Side-chain replacements in a nanobody against a pyocin immunity protein

The target is a pyocin immunity protein from Vibrionaceae, or possibly one domain of it: MNYLDFIGCTYQDLVKNPKFAALITGNVPSTMDGYTEEFYIRTFDNGLEFQFDANSSVLKLIVATNPNFFMGDLKNISSKELVHQMMGKPVESMLEKKVPVLGVVGAWDKYKSVNGHAIQVLYEVGSAKVKSVFYR

The starting binder is a 120-residue nanobody: EVQLVESGGGLVQPGGSLTLSCAASGSNFRIYIMAWYRQAPGKKRELVAGITSRGNPFYMDSVKGRFTISRDNAKNSVYLQMNSLRAEDTAVYYCAAIRVDRIGTVYEYWGQGTLVTVSS

Folding the sequences together gives this model.
Amino acid sequence: MNYLDFIGCTYQDLVKNPKFAALITGNVPSTMDGYTEEFYIRTFDNGLEFQFDANSSVLKLIVATNPNFFMGDLKNISSKELVHQMMGKPVESMLEKKVPVLGVVGAWDKYKSVNGHAIQVLYEVGSAKVKSVFYR
Amino acid sequence: EVQLVESGGGLVQPGGSLTLSCAASGSNFRIYIMAWYRQAPGKKRELVAGITSRGNPFYMDSVKGRFTISRDNAKNSVYLQMNSLRAEDTAVYYCAAIRVDRIGTVYEYWGQGTLVTVSS
């Protein structure tokens, strides 16, 4: 199933979509305290998260944390080496970076899909394992 | 984007006190970690104190107990109260605004600095 087609749709339209409804399975939107510009819905296994703009209700970001939900060439890929093999040279990268108070921010690689979506692969701190993949 | 303007630097005697201010302009001041850094001549810039978006401060050991960082989200401002000043506190002090988004992008914004001189 290609979840990228949901990007750009409103929450109101997506809840009428049988494929989206089946993924969220009764979950309701959540917000984070102090952050009123967005709301979130996660799948029951917490393997996907859908992030919406609070004002427009448009889906802006899909977060995948379970490799089974990584899309296209990244499906079931969990190492940086394999990401580079399958996706090639990233268009932008960041090495691990120490940030005051927050500690170490993990490295990441950014790719662009044929369909124009940005794909960002975030790695775990201190390893070459994939932590999350972001689609937008 | 955030723009930062420091003020309050000057000449002060050892043992004296000084309050630095940092005025922020731009969107969403309250979501940033705010920090003060300092750079003495010929030295690397070093972190002095920071304060989280939720108001939790932290300090380097050499200033702990002497300096107090605070923020006022209504005024988009950060303050560094410096007490019991010593000659080694002499430096250009920089205000910084830092955040990391969910996808790992680090946003850092810096002021131009304000000079603090601790001398007789």

The site has two main parts. A hydrophobic stretch of the target (Val99, Pro100, Val101, Leu102 and Val105) meets all three binding loops, CDR1 to CDR3. CDR3 also reaches target strands bearing Glu49, Trp108, Gln120 and Phe134. Every structure and outcome here is computed, with nothing measured. Numbering is sequential along each chain, not by an antibody scheme. Each step makes replacements in the incumbent, the best binder so far, and is judged against it.

The first step is R54K, in CDR2, where the arginine only grazes target Asp33. Predicted binding is about the same, and the starting design stays. The lysine finds no steady partner, suggesting that this marginal contact contributes little.

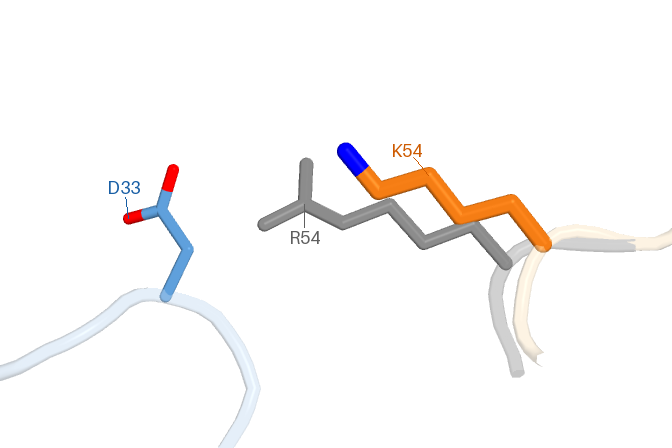
R54K near target Asp33, with the old side chain gray, the new one orange and target residues blue. Throughout, dashed lines are the polar contacts of just the one model drawn; a bond that most other predictions lack is treated as absent in the text.

Next comes I31L+R102T+I103Q. Binder Ile31, in CDR1, has no steady contact. In CDR3, Arg102 forms a salt bridge with target Glu49 but lies near the like-charged target Arg42, while Ile103 rests on target Leu61, Gln120 and Phe134. The variant is predicted to bind better and becomes the incumbent. Leu31 reaches target Tyr35, and Thr102 gives up both charge interactions. Gln103 keeps the Phe134 contact and a backbone hydrogen bond to Gln120, and adds a hydrogen bond to target Arg136. Either new contact could help, but this step cannot separate them.

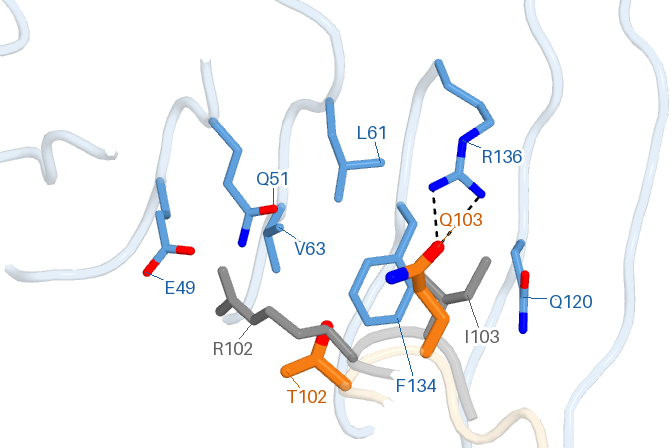
I103Q and R102T among target Glu49, Gln120, Phe134 and Arg136.

N28L replaces a CDR1 asparagine that has no stable partner. The modelled interaction is essentially unchanged, so Asn28 stays. The leucine merely brushes target Tyr35, probably burying too little surface to matter.

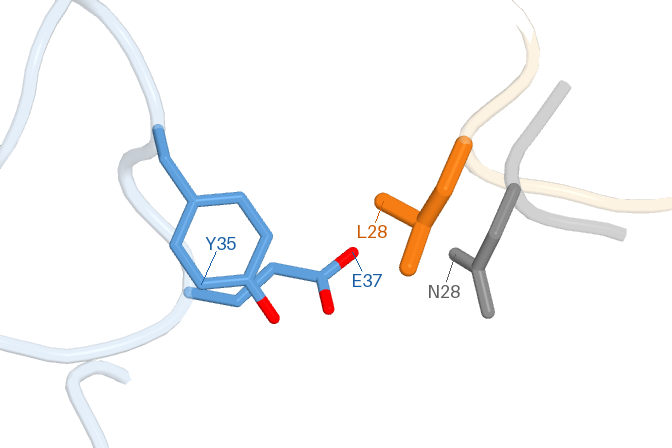
N28L beside target Tyr35 and Glu37.

L31Y+I33L+V100A alters three hydrophobic contacts: binder Leu31 on target Tyr35, Ile33 on target Val101 and Leu102, and Val100 on target Leu102 and Val105. It scores far below the incumbent. The model cannot place this binder reliably, so there are no contacts to interpret and no single replacement to blame.

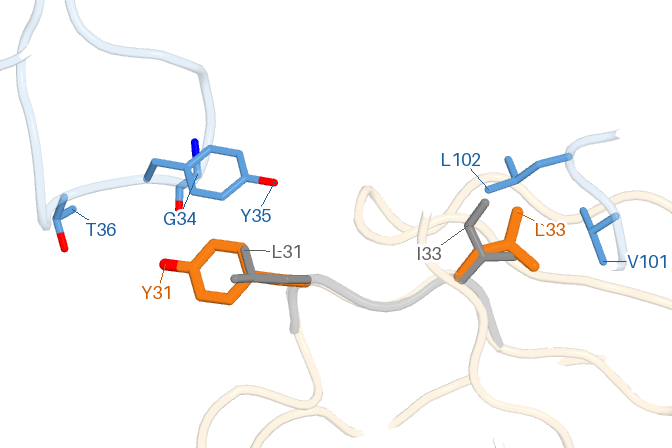
L31Y and I33L laid onto the incumbent's pose, near target Tyr35, Val101 and Leu102.

L31I alone returns the leucine lying against target Tyr35 to isoleucine. The result is a poorer predicted binder, and Leu31 is kept. The Tyr35 contact disappears, and packing around target residues 97 to 102 shifts. The two side chains are isomers, so shape is the likely cause: leucine branches farther from the backbone and may reach the ring more easily.

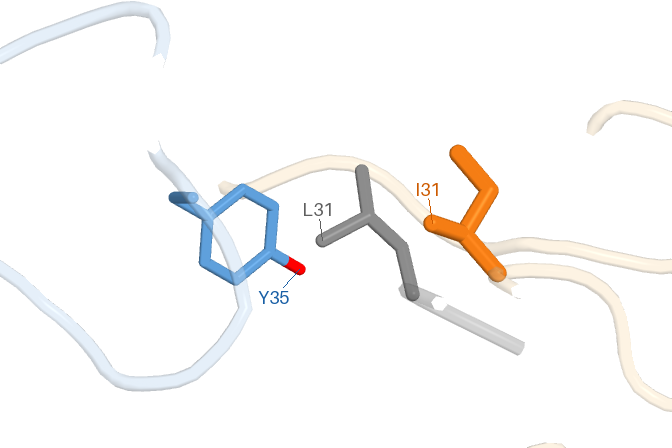
L31I beside target Tyr35.

Q103H+G104V+T105F rewrites a run of CDR3. Binder Gln103 contacts target Gln120, Phe134 and Arg136, Gly104 makes a backbone hydrogen bond to target Trp108, and Thr105 skims the same tryptophan. By the model, the variant is far less likely to bind. No dependable pose emerges. Added bulk may keep the loop from lying close to the strands, though that is conjecture.

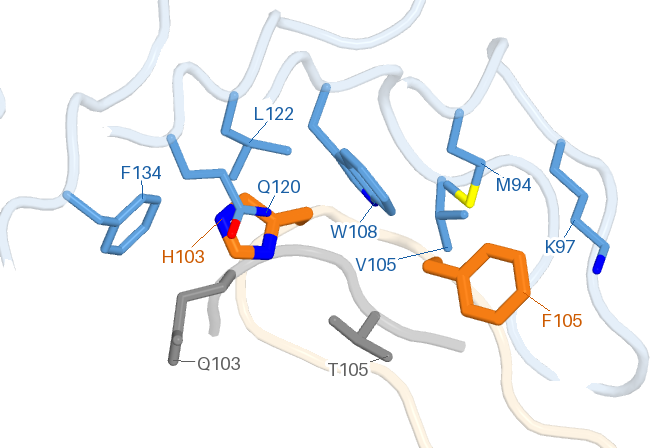
Q103H and T105F laid onto the incumbent's pose, near target Trp108, Gln120 and Phe134.

In I33A+T102R+Q103T, the outgoing Ile33 sits on target Val101 and Leu102, Thr102 lightly touches target Leu122 and Phe134, and Gln103 hydrogen-bonds to target Gln120 and Arg136. The modelled interaction gets stronger, and all three replacements are carried forward. Ala33 still meets both partners, and Arg102 restores the salt bridge to target Glu49. Thr103 loses the Arg136 bond but holds on to target Gln120 and Phe134. Small side chains apparently suffice at 33 and 103, although the gain belongs to the set.

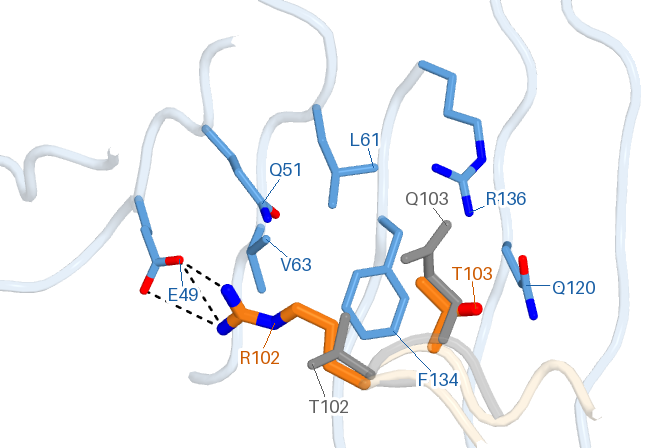
Q103T and T102R among target Glu49, Gln120, Phe134 and Arg136.

R30N shortens a CDR1 arginine that leans on target Tyr35. It scores level with the incumbent and is not adopted. Asn30 hydrogen-bonds to the backbone of target Gly34, plausibly trading one modest contact for another.

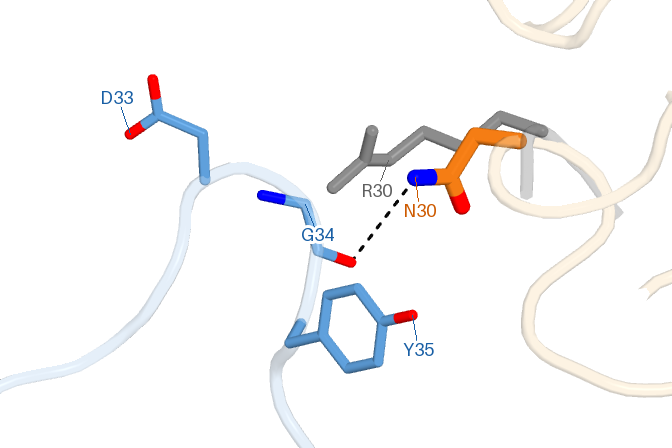
R30N beside target Asp33, Gly34 and Tyr35.

S27D+R102F+T103G changes binder Ser27, which grazes target Glu37, along with Arg102, paired with target Glu49, and Thr103, on target Phe134. This variant is predicted to bind worse. Asp27 has no steady contact, Phe102 lies against target Met32, Gln51 and Phe134, and Gly103 retains only the backbone bond to target Gln120. The aromatic packing may not repay the loss of both salt bridge and threonine side chain.

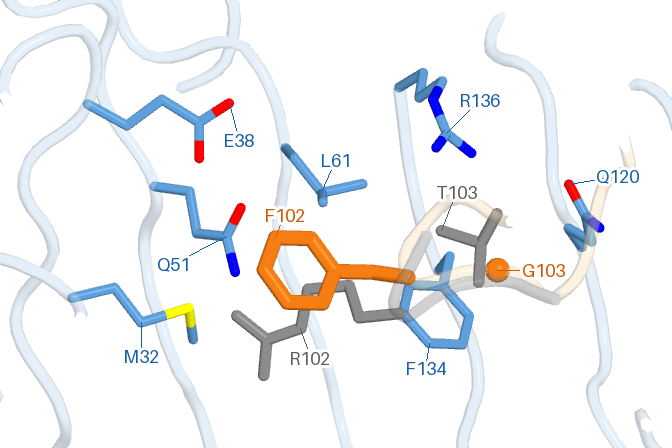
R102F and T103G among target Met32, Gln51, Gln120 and Phe134.

G50S+F58Y+R102P combines a change at the salt-bridging arginine with two in CDR2, where Gly50 just reaches target Val101 and Phe58 rests on it. Predicted binding hardly moves, and the incumbent stands. Ser50 now presses on Val101, Tyr58 leaves it, and Pro102 makes only glancing contacts. Gains and losses may cancel, and the salt bridge appears dispensable in this combination.

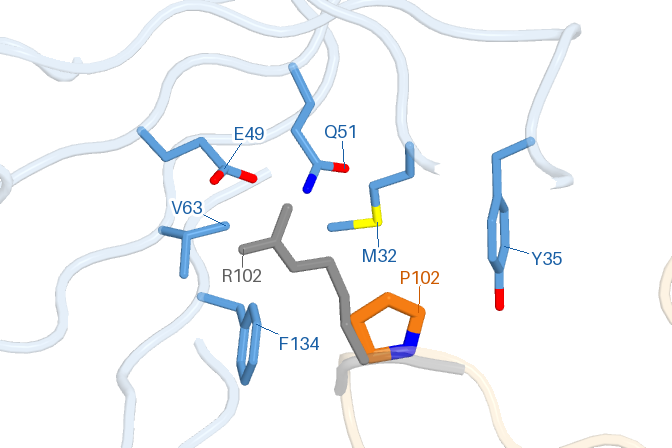
R102P near target Tyr35, Glu49 and Phe134.

V100I enlarges the CDR3 valine nestled among target Val99, Leu102 and Val105. The variant is about as likely to bind, by the model, so valine stays. Isoleucine meets the same residues, suggesting that the patch accepts an extra carbon without rewarding it.

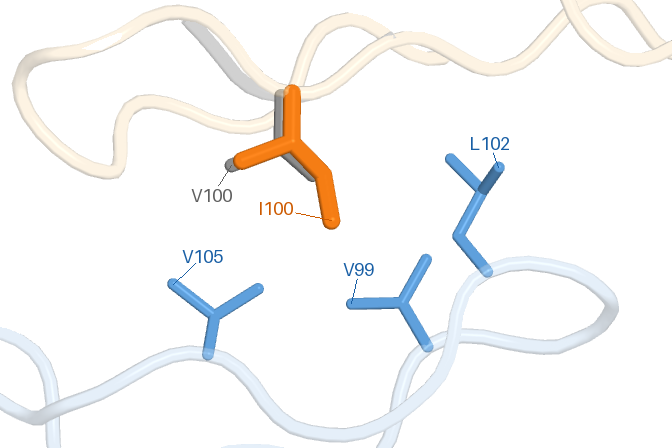
V100I against target Val99, Leu102 and Val105.

S27W+V100P+G104A replaces that valine, the serine near target Glu37 and the glycine bonded to target Trp108. The modelled interaction gets much weaker. Trp27 finds no lasting partner, the new proline keeps only target Leu102, and Ala104 touches target Leu122 but loses the Trp108 bond. Both CDR3 replacements restrict the backbone, so either could distort the loop.

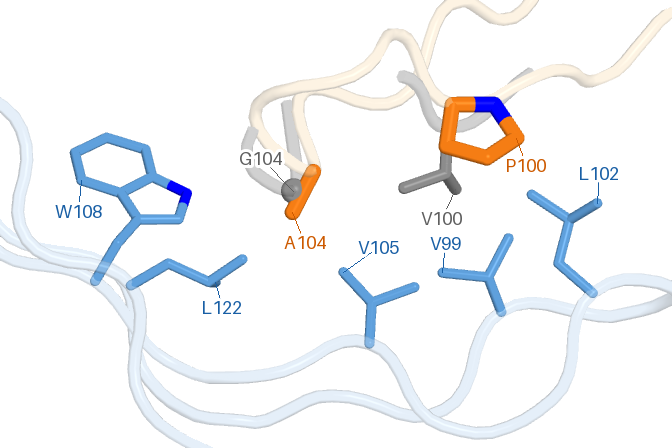
G104A and V100P near target Leu102, Trp108 and Leu122.

F58K+V100L+D101T involves binder Phe58 on target Val101, binder Val100 in its hydrophobic patch, and binder Asp101, which has no steady contact. It scores about even with the incumbent and is set aside. Neither Lys58 nor Thr101 engages the target, and Leu100 keeps only target Val105. New contacts from binder Arg30 to target Gly34 and binder Arg102 to target Met32 may compensate.

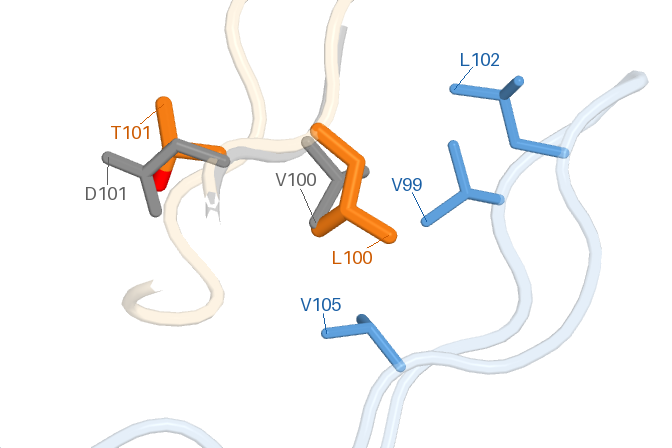
V100L and D101T near target Val99, Leu102 and Val105.

I51F+R102Y+T103H puts rings in place of binder Ile51, which skims target Val101, and of Arg102 and Thr103, which hold target Glu49, Gln120 and Phe134. This is a far poorer predicted binder. Its placement is too uncertain for contacts to explain why. Both variants with His103 fare this way, which casts suspicion on histidine without isolating it.

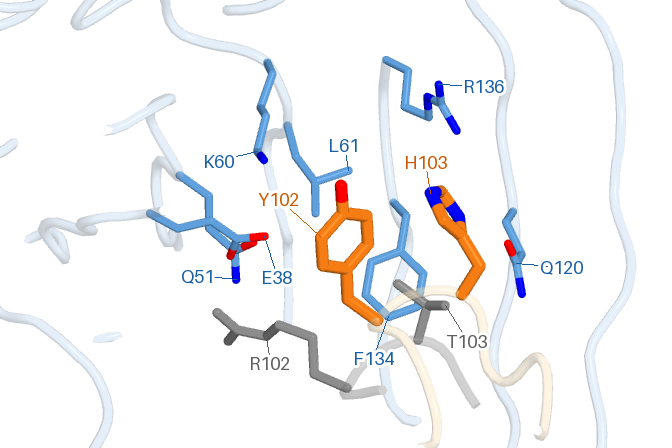
T103H and R102Y near target Gln51, Leu61, Gln120 and Phe134.

I98D introduces a charge in CDR3, where the isoleucine lightly touches target Val99, Pro100 and Leu102. The model makes this variant less likely to bind. Yet Asp98 fits against all three and Val101, and hydrogen-bonds to the backbone of target Val101 and Leu102, while binder Val100 loses target Val99. Stripping water from a carboxylate in hydrophobic surroundings probably costs more than the new bonds return.

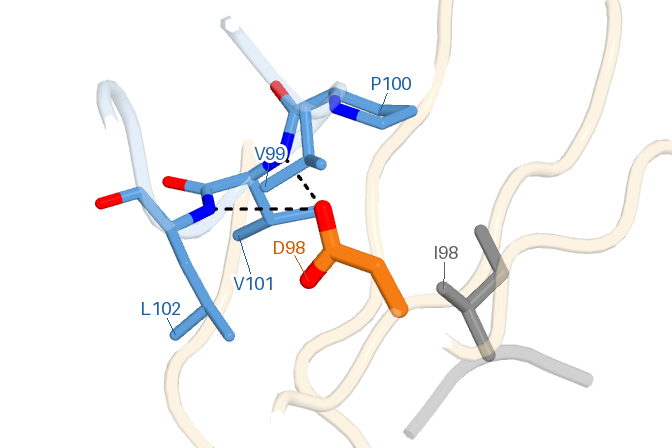
I98D beside target Val99, Pro100, Val101 and Leu102.

F58S+R102F+G104M replaces binder residues that contact target Val101, Glu49 and Trp108, respectively. The variant scores below the incumbent. Ser58 loses its contact, and Phe102 exchanges the salt bridge for target Glu38 and Leu61. Met104 preserves the Trp108 bond and adds packing with target Val105, Leu122 and Phe134, so the fault may lie with the other two replacements.

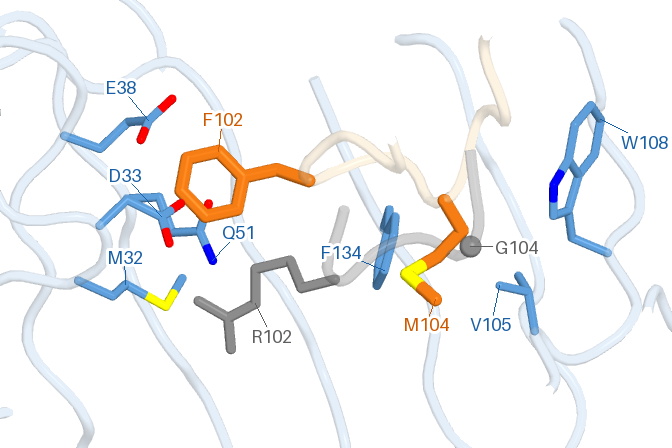
G104M and R102F among target Glu38, Val105, Trp108 and Phe134.

N28T+R102F+T105R changes binder Asn28, by now hydrogen-bonded to target Glu37, the salt-bridging Arg102, and Thr105, which brushes target Trp108 and Gln120. Binding is predicted to be worse. Thr28 loses the bond, Arg105 only grazes Trp108, and Phe102 settles on target Gln51, Leu61 and Phe134. Lost polar contacts are a plausible cause. Phe102 has accompanied three declines, though never as the sole change.

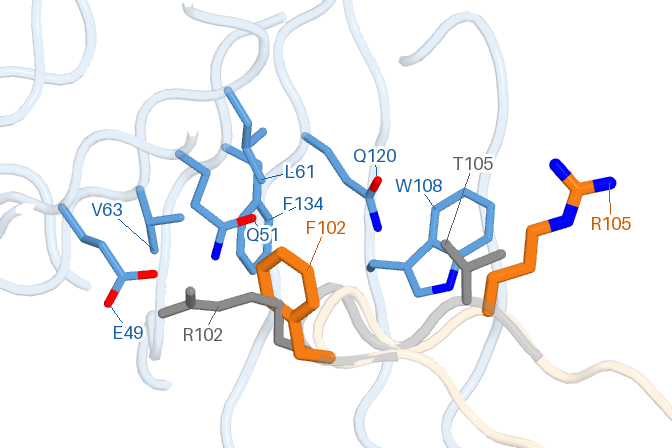
R102F and T105R among target Glu49, Gln51, Trp108 and Phe134.

F58I swaps the CDR2 ring resting on target Val101 for a branched aliphatic side chain. The variant is predicted to bind better and takes over as incumbent. Ile58 keeps the Val101 contact, and binder Arg102 gains a hydrogen bond to target Gln51. That bond also appears with R30N, to no clear benefit, so a better fit against Val101 may matter more. The contacts alone do not settle it.

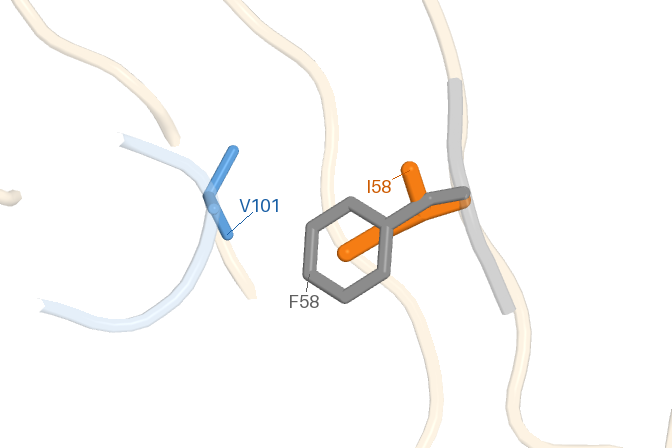
F58I against target Val101.

The best design overall carries I31L+I33A+F58I+I103T and is predicted to bind far better than the start, with moderate confidence in its modelled interface. Its sequence is: EVQLVESGGGLVQPGGSLTLSCAASGSNFRLYAMAWYRQAPGKKRELVAGITSRGNPIYMDSVKGRFTISRDNAKNSVYLQMNSLRAEDTAVYYCAAIRVDRTGTVYEYWGQGTLVTVSS

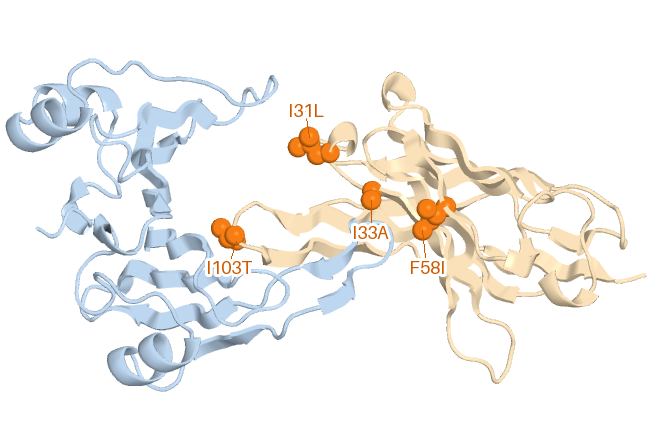
The final complex, with the target pale blue, the binder pale orange and side chains that differ from the start as orange spheres.

On the target's hydrophobic stretch, the predictions favor aliphatic binder side chains: Ala33 and Ile58 against target Val101, Ile98 against target Leu102, and valine or isoleucine at 100 among target Val99, Leu102 and Val105. Binder Tyr37 and Val106, never varied, complete this packing. In CDR1, leucine is favored over isoleucine at 31, where it meets target Tyr35. Leu31 and Ile58 are the retained changes supported by single replacements.

Along the strands, the predictions favor a compact Thr103 and Gly104 in the binder, making backbone hydrogen bonds to target Gln120 and Trp108. Arginine at 102 suits target Glu49 and Gln51, though it is not indispensable. The clearest thing to avoid is aspartate at 98, despite its added contacts. Aromatic rings at 102, histidine or glycine at 103, alanine or proline at 100, and replacements of Gly104 also appear only in poorer predicted binders, but always alongside other changes, so those warnings are less certain.